# Reading an antibody interface on a subtilisin-like protease domain

The target is a fibronectin type-III domain-containing protein of the subtilisin-like protease family, from rosid plants; the sequence may cover just one domain.

Target sequence: MQALIESGKSFTDEFSRTVTNVDPVGSTYKAKVITVSHINVSVKPSALSFRSSGEKNSLVVTVSGKGLPIKIRVSASIMWSDGTHNVRSPIVVYTNEVT

The binder is an antibody Fv with a heavy chain (HC) and a light chain (LC). Numbering runs sequentially along each chain, and residues without a chain label are the target's.

Starting design: VH: EVQLQQSGPELVKPGASVKMSCKASGYSVYLRELHWVKQKPGQGLEWIGYIYAGKGEIKYNEKFKGKATLTSDKSSSTAYMELSSLTSEDSAVYYCARGNSLDYWGQGTLVTVSA VL: DIVMTQSPATLSVTPGDRVSLSCRASQSVHILLHWYRQKSHESPRLLIKYADERDSGIPSRFSGSGSGSDFTLSINSVEPEDVGVYYCQNHLDGLLTFGSGTKLEIK

Folding the sequences together gives this model.
Amino acid sequence: MQALIESGKSFTDEFSRTVTNVDPVGSTYKAKVITVSHINVSVKPSALSFRSSGEKNSLVVTVSGKGLPIKIRVSASIMWSDGTHNVRSPIVVYTNEVT
Amino acid sequence: EVQLQQSGPELVKPGASVKMSCKASGYSVYLRELHWVKQKPGQGLEWIGYIYAGKGEIKYNEKFKGKATLTSDKSSSTAYMELSSLTSEDSAVYYCARGNSLDYWGQGTLVTVSA
Amino acid sequence: DIVMTQSPATLSVTPGDRVSLSCRASQSVHILLHWYRQKSHESPRLLIKYADERDSGIPSRFSGSGSGSDFTLSINSVEPEDVGVYYCQNHLDGLLTFGSGTKLEIK
């Protein structure tokens, strides 16, 4: 997921994503957000349940912050876990620098 | 404060084209999806498509492919929609709106196609 | 294409009533469902995004619920200013479809 933002200003961006269960059995994955001090990340819903292989679900990620410098690339991620397996969803934020 | 300011009403003849604008202030038009929505008099809302210029994305409702063309200009923070081969079915108010959740809307551009 | 079915088509109420507006999708749209109100001669206004999240500045009397294919917009005490047409809309796979609308009017 990639957010394009203006440097120095407050920003909020939203991403929707459809994910597919590729595991042969059902599972429930819970999200943990891993971010840096200037970037807030939230995810909705915070848990995804799948009953079978091939089942699809959707989520929304909200990224917000303020005061990022020009020409910066900052990474955050969401760690999805069912207690045994971990899946990492990367989030990249960059300034689309001012002219 | 985010605002979307649309160009004024258009009176045009069948077969002509019209190009309308949607100027974004409070943010750059390049940084978010910019959607276009049609509403015929007394009717509901119909999605036309979106442009997300900063990511190089343009998507159209299949019904409007070949009818509508979406562009934008970064320096003026303005999105444009051109409608071609106009007929009376194209008489409507056309809105621009921002983002996946359409959180800000322009005031609408009235297009009237009249012989 | 996903068909969004709204019911009722028209709803006549008295101020203070609690009302519920229904929106059904022809297939699951998960939580990618939004609600708008359009007052006469105005642009639509976002009320609820992602099924249940009120947009900034929207009064708490508005609430949304549901997921998948069946969604409800509730107004727990209707005010005269709530007159207008209410639309639901999904954006699954980046394709947007609106419902036909529910007109809310005061008796």

The site is mostly strand surface. The HC meets Q2, L4, I5, E6, T12 and D13, while the LC covers E14, S16, K44, K56 to S58 and V60. All structures and binding effects here come from evaluating computer-modelled interfaces, not from measurement. Each mutant is built on and compared with the running best, initially the starting design.

## The LC loops and the HC contacts around L4

What does LC H30→Q + LC L32→H do? It gives a much poorer predicted binder, with no reliable placement on the target. LC H30 had rested along K56 to S58, hydrogen bonding to the backbone and to S58, while LC L32 lay against S16 and S58. Losing the ring or the nonpolar neighbor could each loosen this patch.

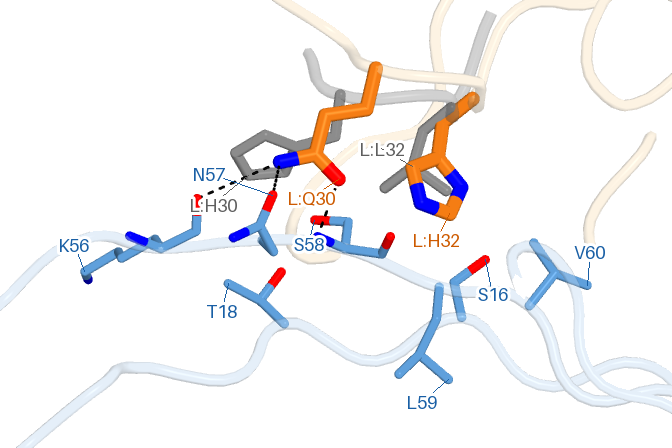
LC H30→Q + LC L32→H near S16 and K56 to S58, with old side chains gray, new ones orange and target residues blue. These views use one predicted model apiece and draw its polar contacts as dashes; some don't hold up in repeat predictions, and the text doesn't count them.

How does HC G54→V fare? It is computed to be unfavorable. Valine settles against L4, which glycine only grazed, but HC K55 loses its hydrogen bond to the Q2 backbone and LC L32 leaves S16. The branched residue may distort the loop.

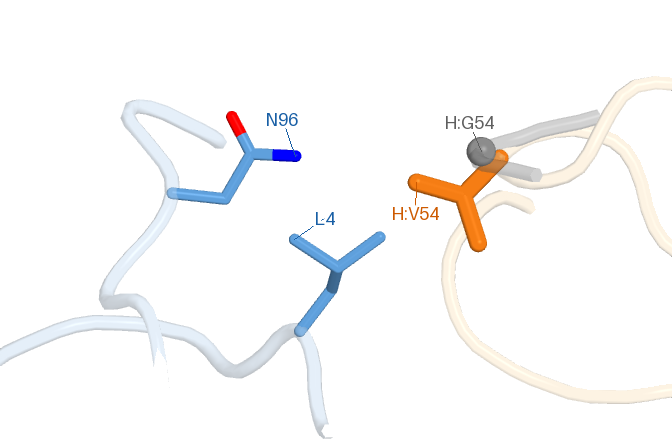
HC G54→V beside target L4 and N96.

What follows from HC L34→A + LC E53→D? The pair is predicted to be tolerated, with no gain, so the running best stands. Neither residue at HC 34 engages the target consistently. The shorter acid at LC 53 keeps the salt bridge to K44 and lies against it, although LC Y50 loses packing with E14 and K44.

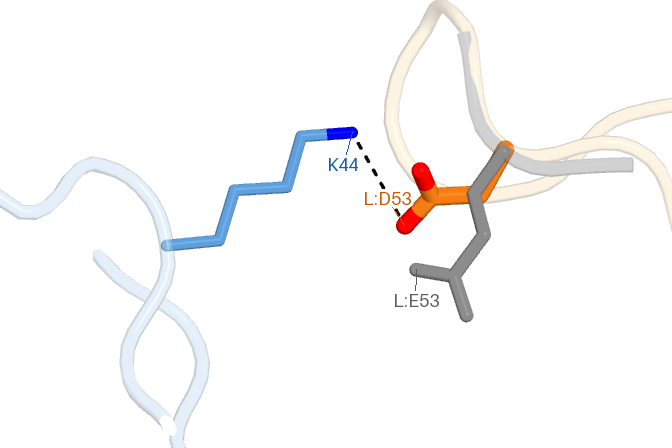
LC E53→D beside target K44.

What is the effect of HC L31→Q + LC D52→E? It is predicted to be severely damaging, leaving the binding mode uncertain. HC L31 had covered L4, I5 and E6, a largely nonpolar patch that glutamine may suit less well. LC D52 had paired with K44, and glutamate keeps the charge but changes its reach. Either could be responsible.

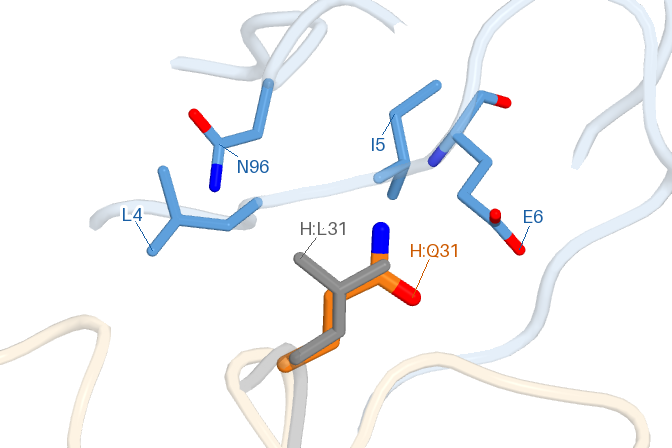
HC L31→Q near L4, I5 and E6, with the mutant overlaid on the earlier design's pose.

Where does LC L32→E + LC Y50→R lead? To a far poorer predicted binder that cannot be docked dependably. LC Y50 had touched E14, K44 and V60, hydrogen bonding to E14 and, through its backbone, to K44. Arginine plausibly repels K44, while glutamate puts a charge where leucine met S16 and S58.

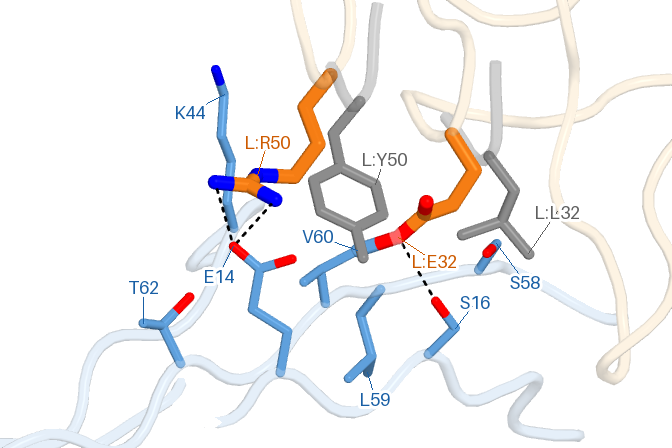
LC Y50→R + LC L32→E among E14, S16, K44, S58 and V60.

## CDR-H1 and CDR-L3 at the rim

What happens with HC Y27→A? The computed effect is neutral, and the substitution is not kept. Both residues only brush E6, so the ring seems to add little to the interface. Elsewhere, LC H30 loses its hydrogen bond to the S58 backbone without evident cost.

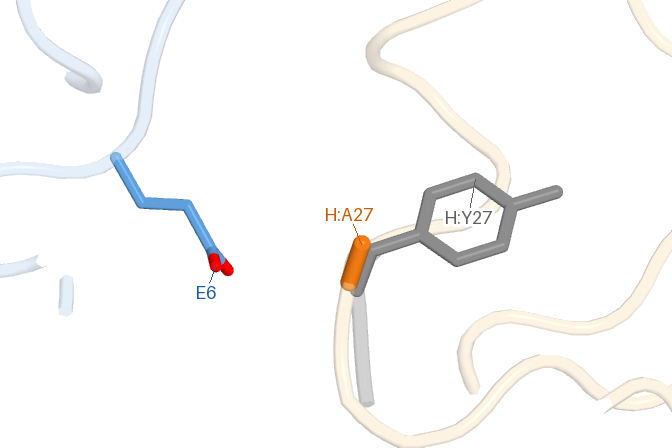
HC Y27→A beside target E6.

How does LC D52→E + LC L92→Y compare? It is computed to be strongly unfavorable, and no trustworthy complex emerges. LC L92 had only skimmed T18 and S58, where tyrosine may be too large. LC D52→E has now appeared in two much poorer predicted binders, casting suspicion on lengthening this partner of K44, but neither mutant isolates it.

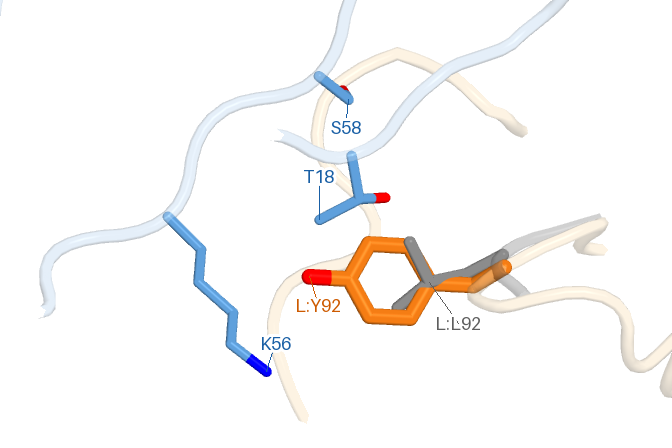
LC L92→Y near T18, K56 and S58.

What does HC S28→L bring? It is predicted to be advantageous and becomes the running best. Serine hardly reached E6, whereas leucine rests against it. The aliphatic part of a glutamate offers nonpolar surface, so leucine probably extends the patch that HC L31 already covers.

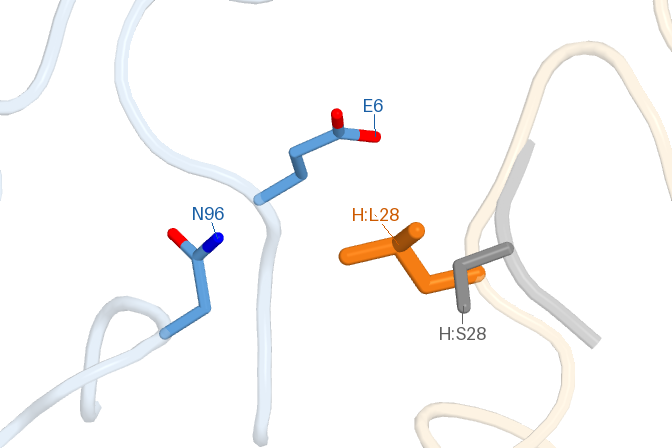
HC S28→L beside target E6 and N96.

## The central strands and their flanks

What is the result of LC K49→Q + LC D93→Q? This mutant is a much poorer predicted binder, with an unresolved position on the target. Framework residue LC K49 had formed a salt bridge with E14, which neutral glutamine cannot reproduce. LC D93 made only glancing contact with T18, so the lost charge pair is the likelier, though unproven, cause.

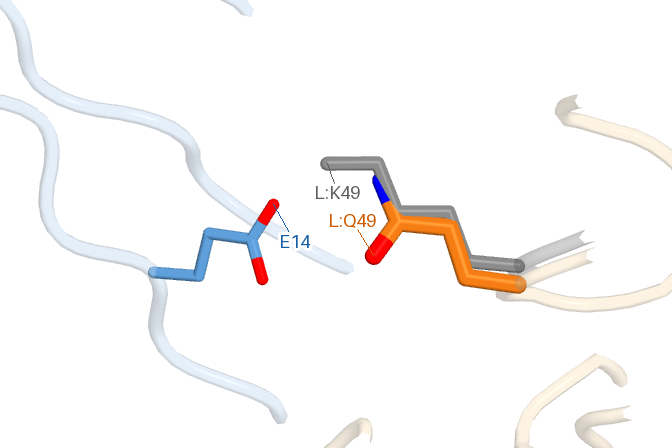
LC K49→Q beside target E14.

How does the interface respond to HC G54→P? The substitution is predicted to be highly damaging, and the model finds no convincing pose. Glycine's faint contact with L4 hardly explains that. Since valine is also computed to be unfavorable here, the loop probably needs glycine's backbone freedom or small size.

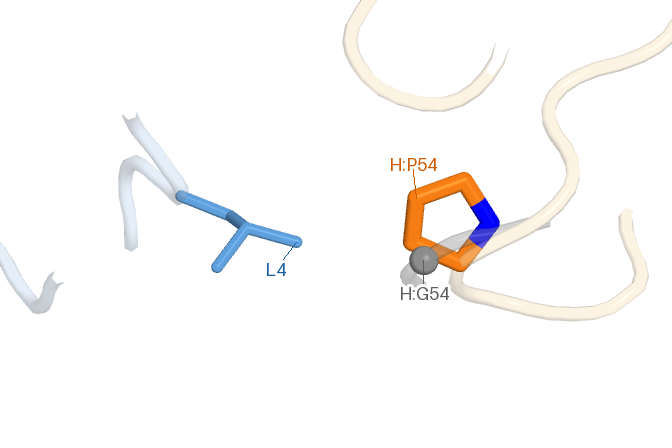
HC G54→P beside target L4.

What comes of HC L31→Y + LC I31→F? The combination is computed to be very unfavorable. Tyrosine retains the contacts with L4, I5 and E6, phenylalanine spreads from K44 to P45 and S58 through V60, and HC Y30 reaches L4. However, HC R32 loses its packing and salt bridge with D13, and LC H30 its hydrogen bond to the S58 backbone. The larger rings may shift the antibody, adding contact at the expense of polar pairing.

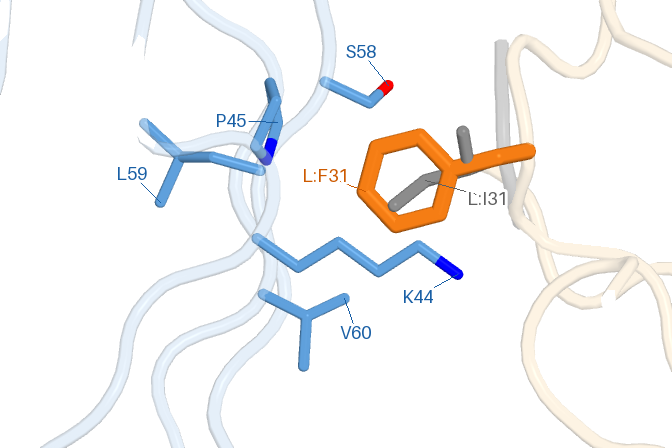
LC I31→F among K44, P45, S58, L59 and V60.

What does HC R32→F change? It yields a far poorer predicted binder whose orientation is no longer well defined. Arginine had hydrogen bonded to the T12 backbone and lain against D13 in a salt bridge. Phenylalanine offers bulk but neither a charge nor a side-chain hydrogen-bond donor.

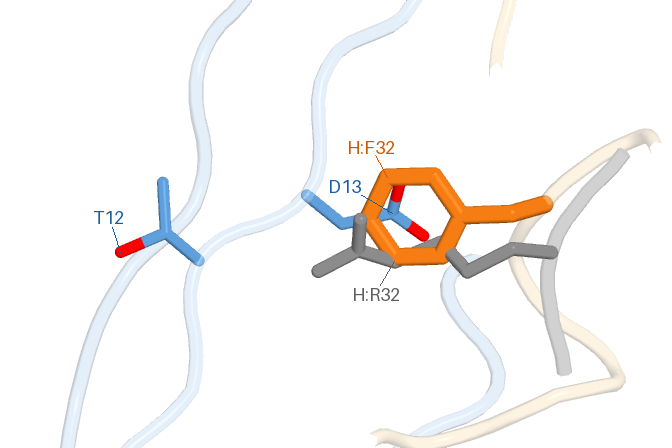
HC R32→F near T12 and D13, with the mutant overlaid on the earlier design's pose.

How does LC D52→N + LC L92→A perform? It is a poorer predicted binder. The salt bridge from LC 52 to K44 becomes a hydrogen bond. LC A92 gains a backbone hydrogen bond to T18, while LC H30 loses its bond to the S58 backbone. Removing the charge is a plausible cause, but cannot be separated from the other changes.

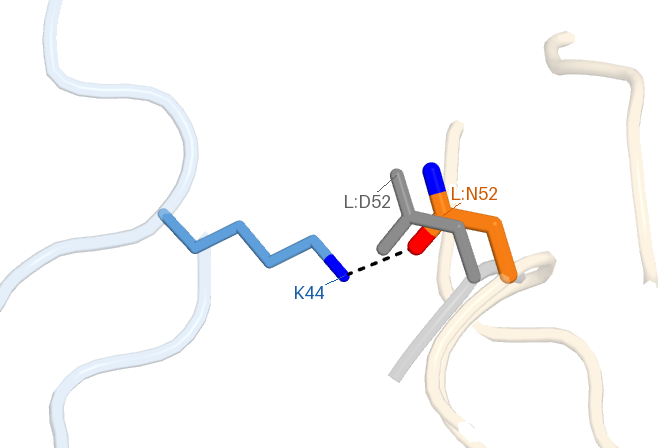
LC D52→N beside target K44.

What about HC K55→Q + LC D93→N? The pair is computed to be unfavorable. Lysine had lain against Q2 and hydrogen bonded to its backbone, whereas glutamine merely grazes Q2 and L4. LC 93 loses its slight touch on T18, and LC Y50 its packing with E14. A new contact between HC Y30 and L4 apparently does not compensate.

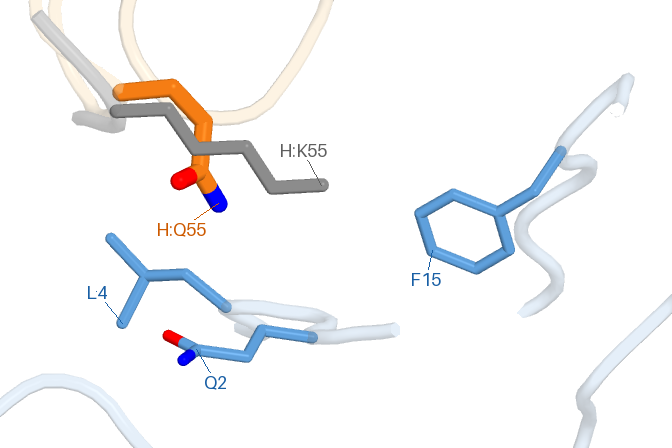
HC K55→Q near Q2, L4 and F15.

How does HC Y52→V + LC H30→N turn out? It is predicted to be severely damaging, with no credible docking arrangement. HC Y52 had only lightly touched L4 and D13, whereas LC H30 had been closely engaged with K56 to S58. Both amide replacements of this histidine accompany large predicted losses, suggesting that the ring matters, though each comes with a second substitution.

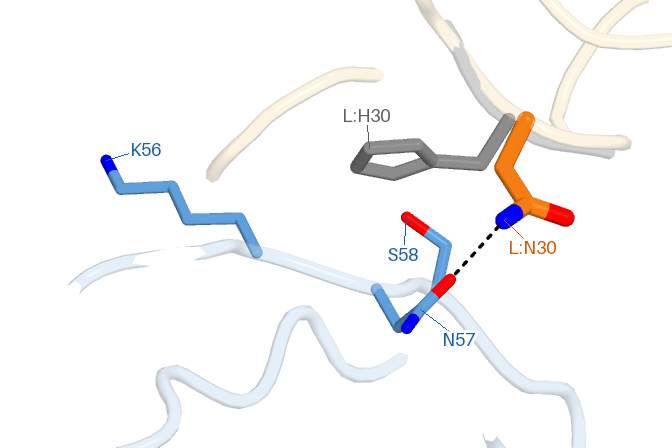
LC H30→N beside K56, N57 and S58.

What is the outcome of HC R32→N? It makes a poorer predicted binder, though the drop is smaller than with phenylalanine. Asparagine keeps no persistent contact with the target, giving up both T12 and D13. Together, these two single substitutions suggest that the position needs arginine's combination of reach, hydrogen bonding and positive charge.

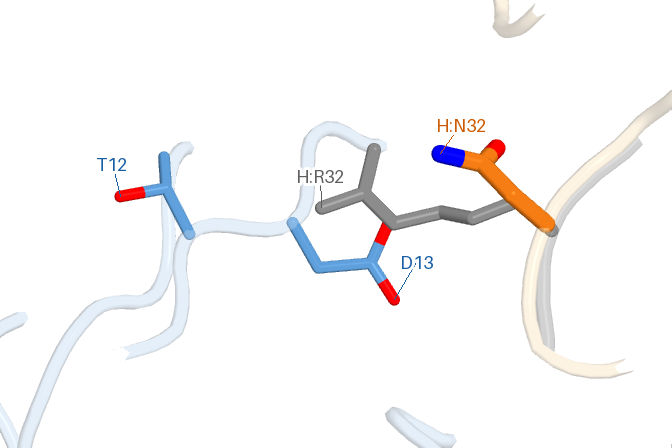
HC R32→N near T12 and D13.

What does HC N100→E + LC E53→T produce? A better predicted binder, which becomes the running best. HC N100 had hydrogen bonded to the E14 backbone; the longer glutamate instead lies against F15 and S16, hydrogen bonding to the backbone and side chain of S16. LC T53 trades the salt bridge to K44 for a hydrogen bond. Nearby, LC K49 gains packing with E14 as LC Y50 loses its hydrogen bond there. The new S16 contacts may explain the gain, but neither substitution is tested alone.

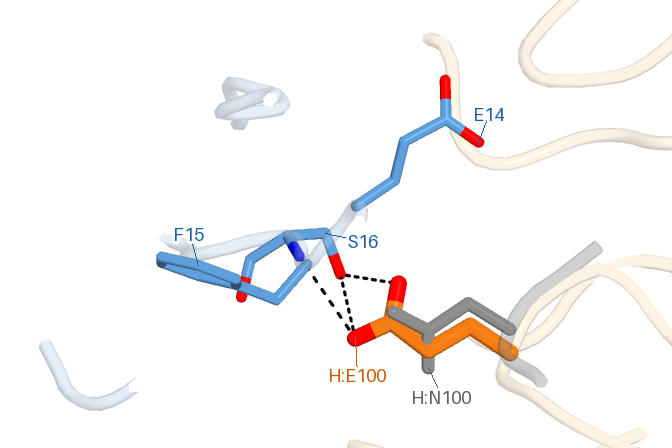
HC N100→E beside E14, F15 and S16.

## What the target asks of a binder

The best design overall carries HC S28→L + HC N100→E + LC E53→T. It is a much better predicted binder than the starting design, although its modelled interface is only moderately confident.

Final design: VH: EVQLQQSGPELVKPGASVKMSCKASGYLVYLRELHWVKQKPGQGLEWIGYIYAGKGEIKYNEKFKGKATLTSDKSSSTAYMELSSLTSEDSAVYYCARGESLDYWGQGTLVTVSA VL: DIVMTQSPATLSVTPGDRVSLSCRASQSVHILLHWYRQKSHESPRLLIKYADTRDSGIPSRFSGSGSGSDFTLSINSVEPEDVGVYYCQNHLDGLLTFGSGTKLEIK

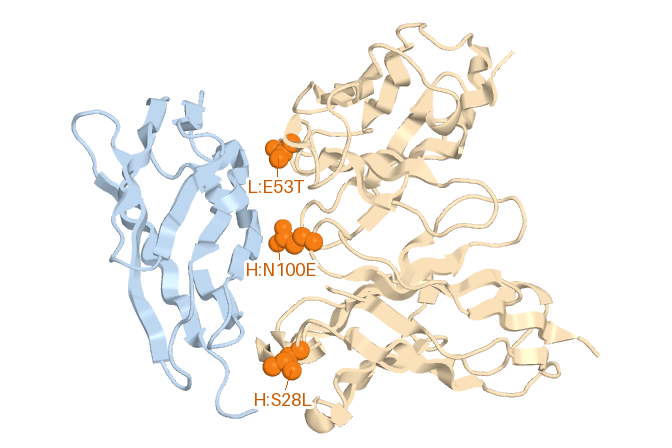
The whole final complex, with the target pale blue, the binder pale orange and side chains that differ from the start shown as orange spheres.

The predictions favor complementary charges across the strands: HC R32 for D13, LC K49 for E14 and LC D52 for K44. The arginine has the firmest support, since it is the only one changed alone. LC 53 can apparently manage with a neutral hydrogen-bonding residue, at least alongside HC E100, which reaches F15 and S16.

Around L4, I5 and E6, they favor leucine at HC 28 and HC 31, with glycine at HC 54 and lysine at HC 55 reaching the Q2 backbone. On the LC side, paired substitutions suggest keeping H30 along K56 to S58, aliphatic residues at 31 and 32, and Y50 against E14 and V60. HC 27 and HC 34 appear to accept alanine.

The predictions argue against neutralizing the main charge partners, putting valine or proline at HC 54, and enlarging both position 31 residues to aromatics. More tentatively, they disfavor lengthening LC D52. Extra contact appears useful when it leaves the key polar partnerships in place.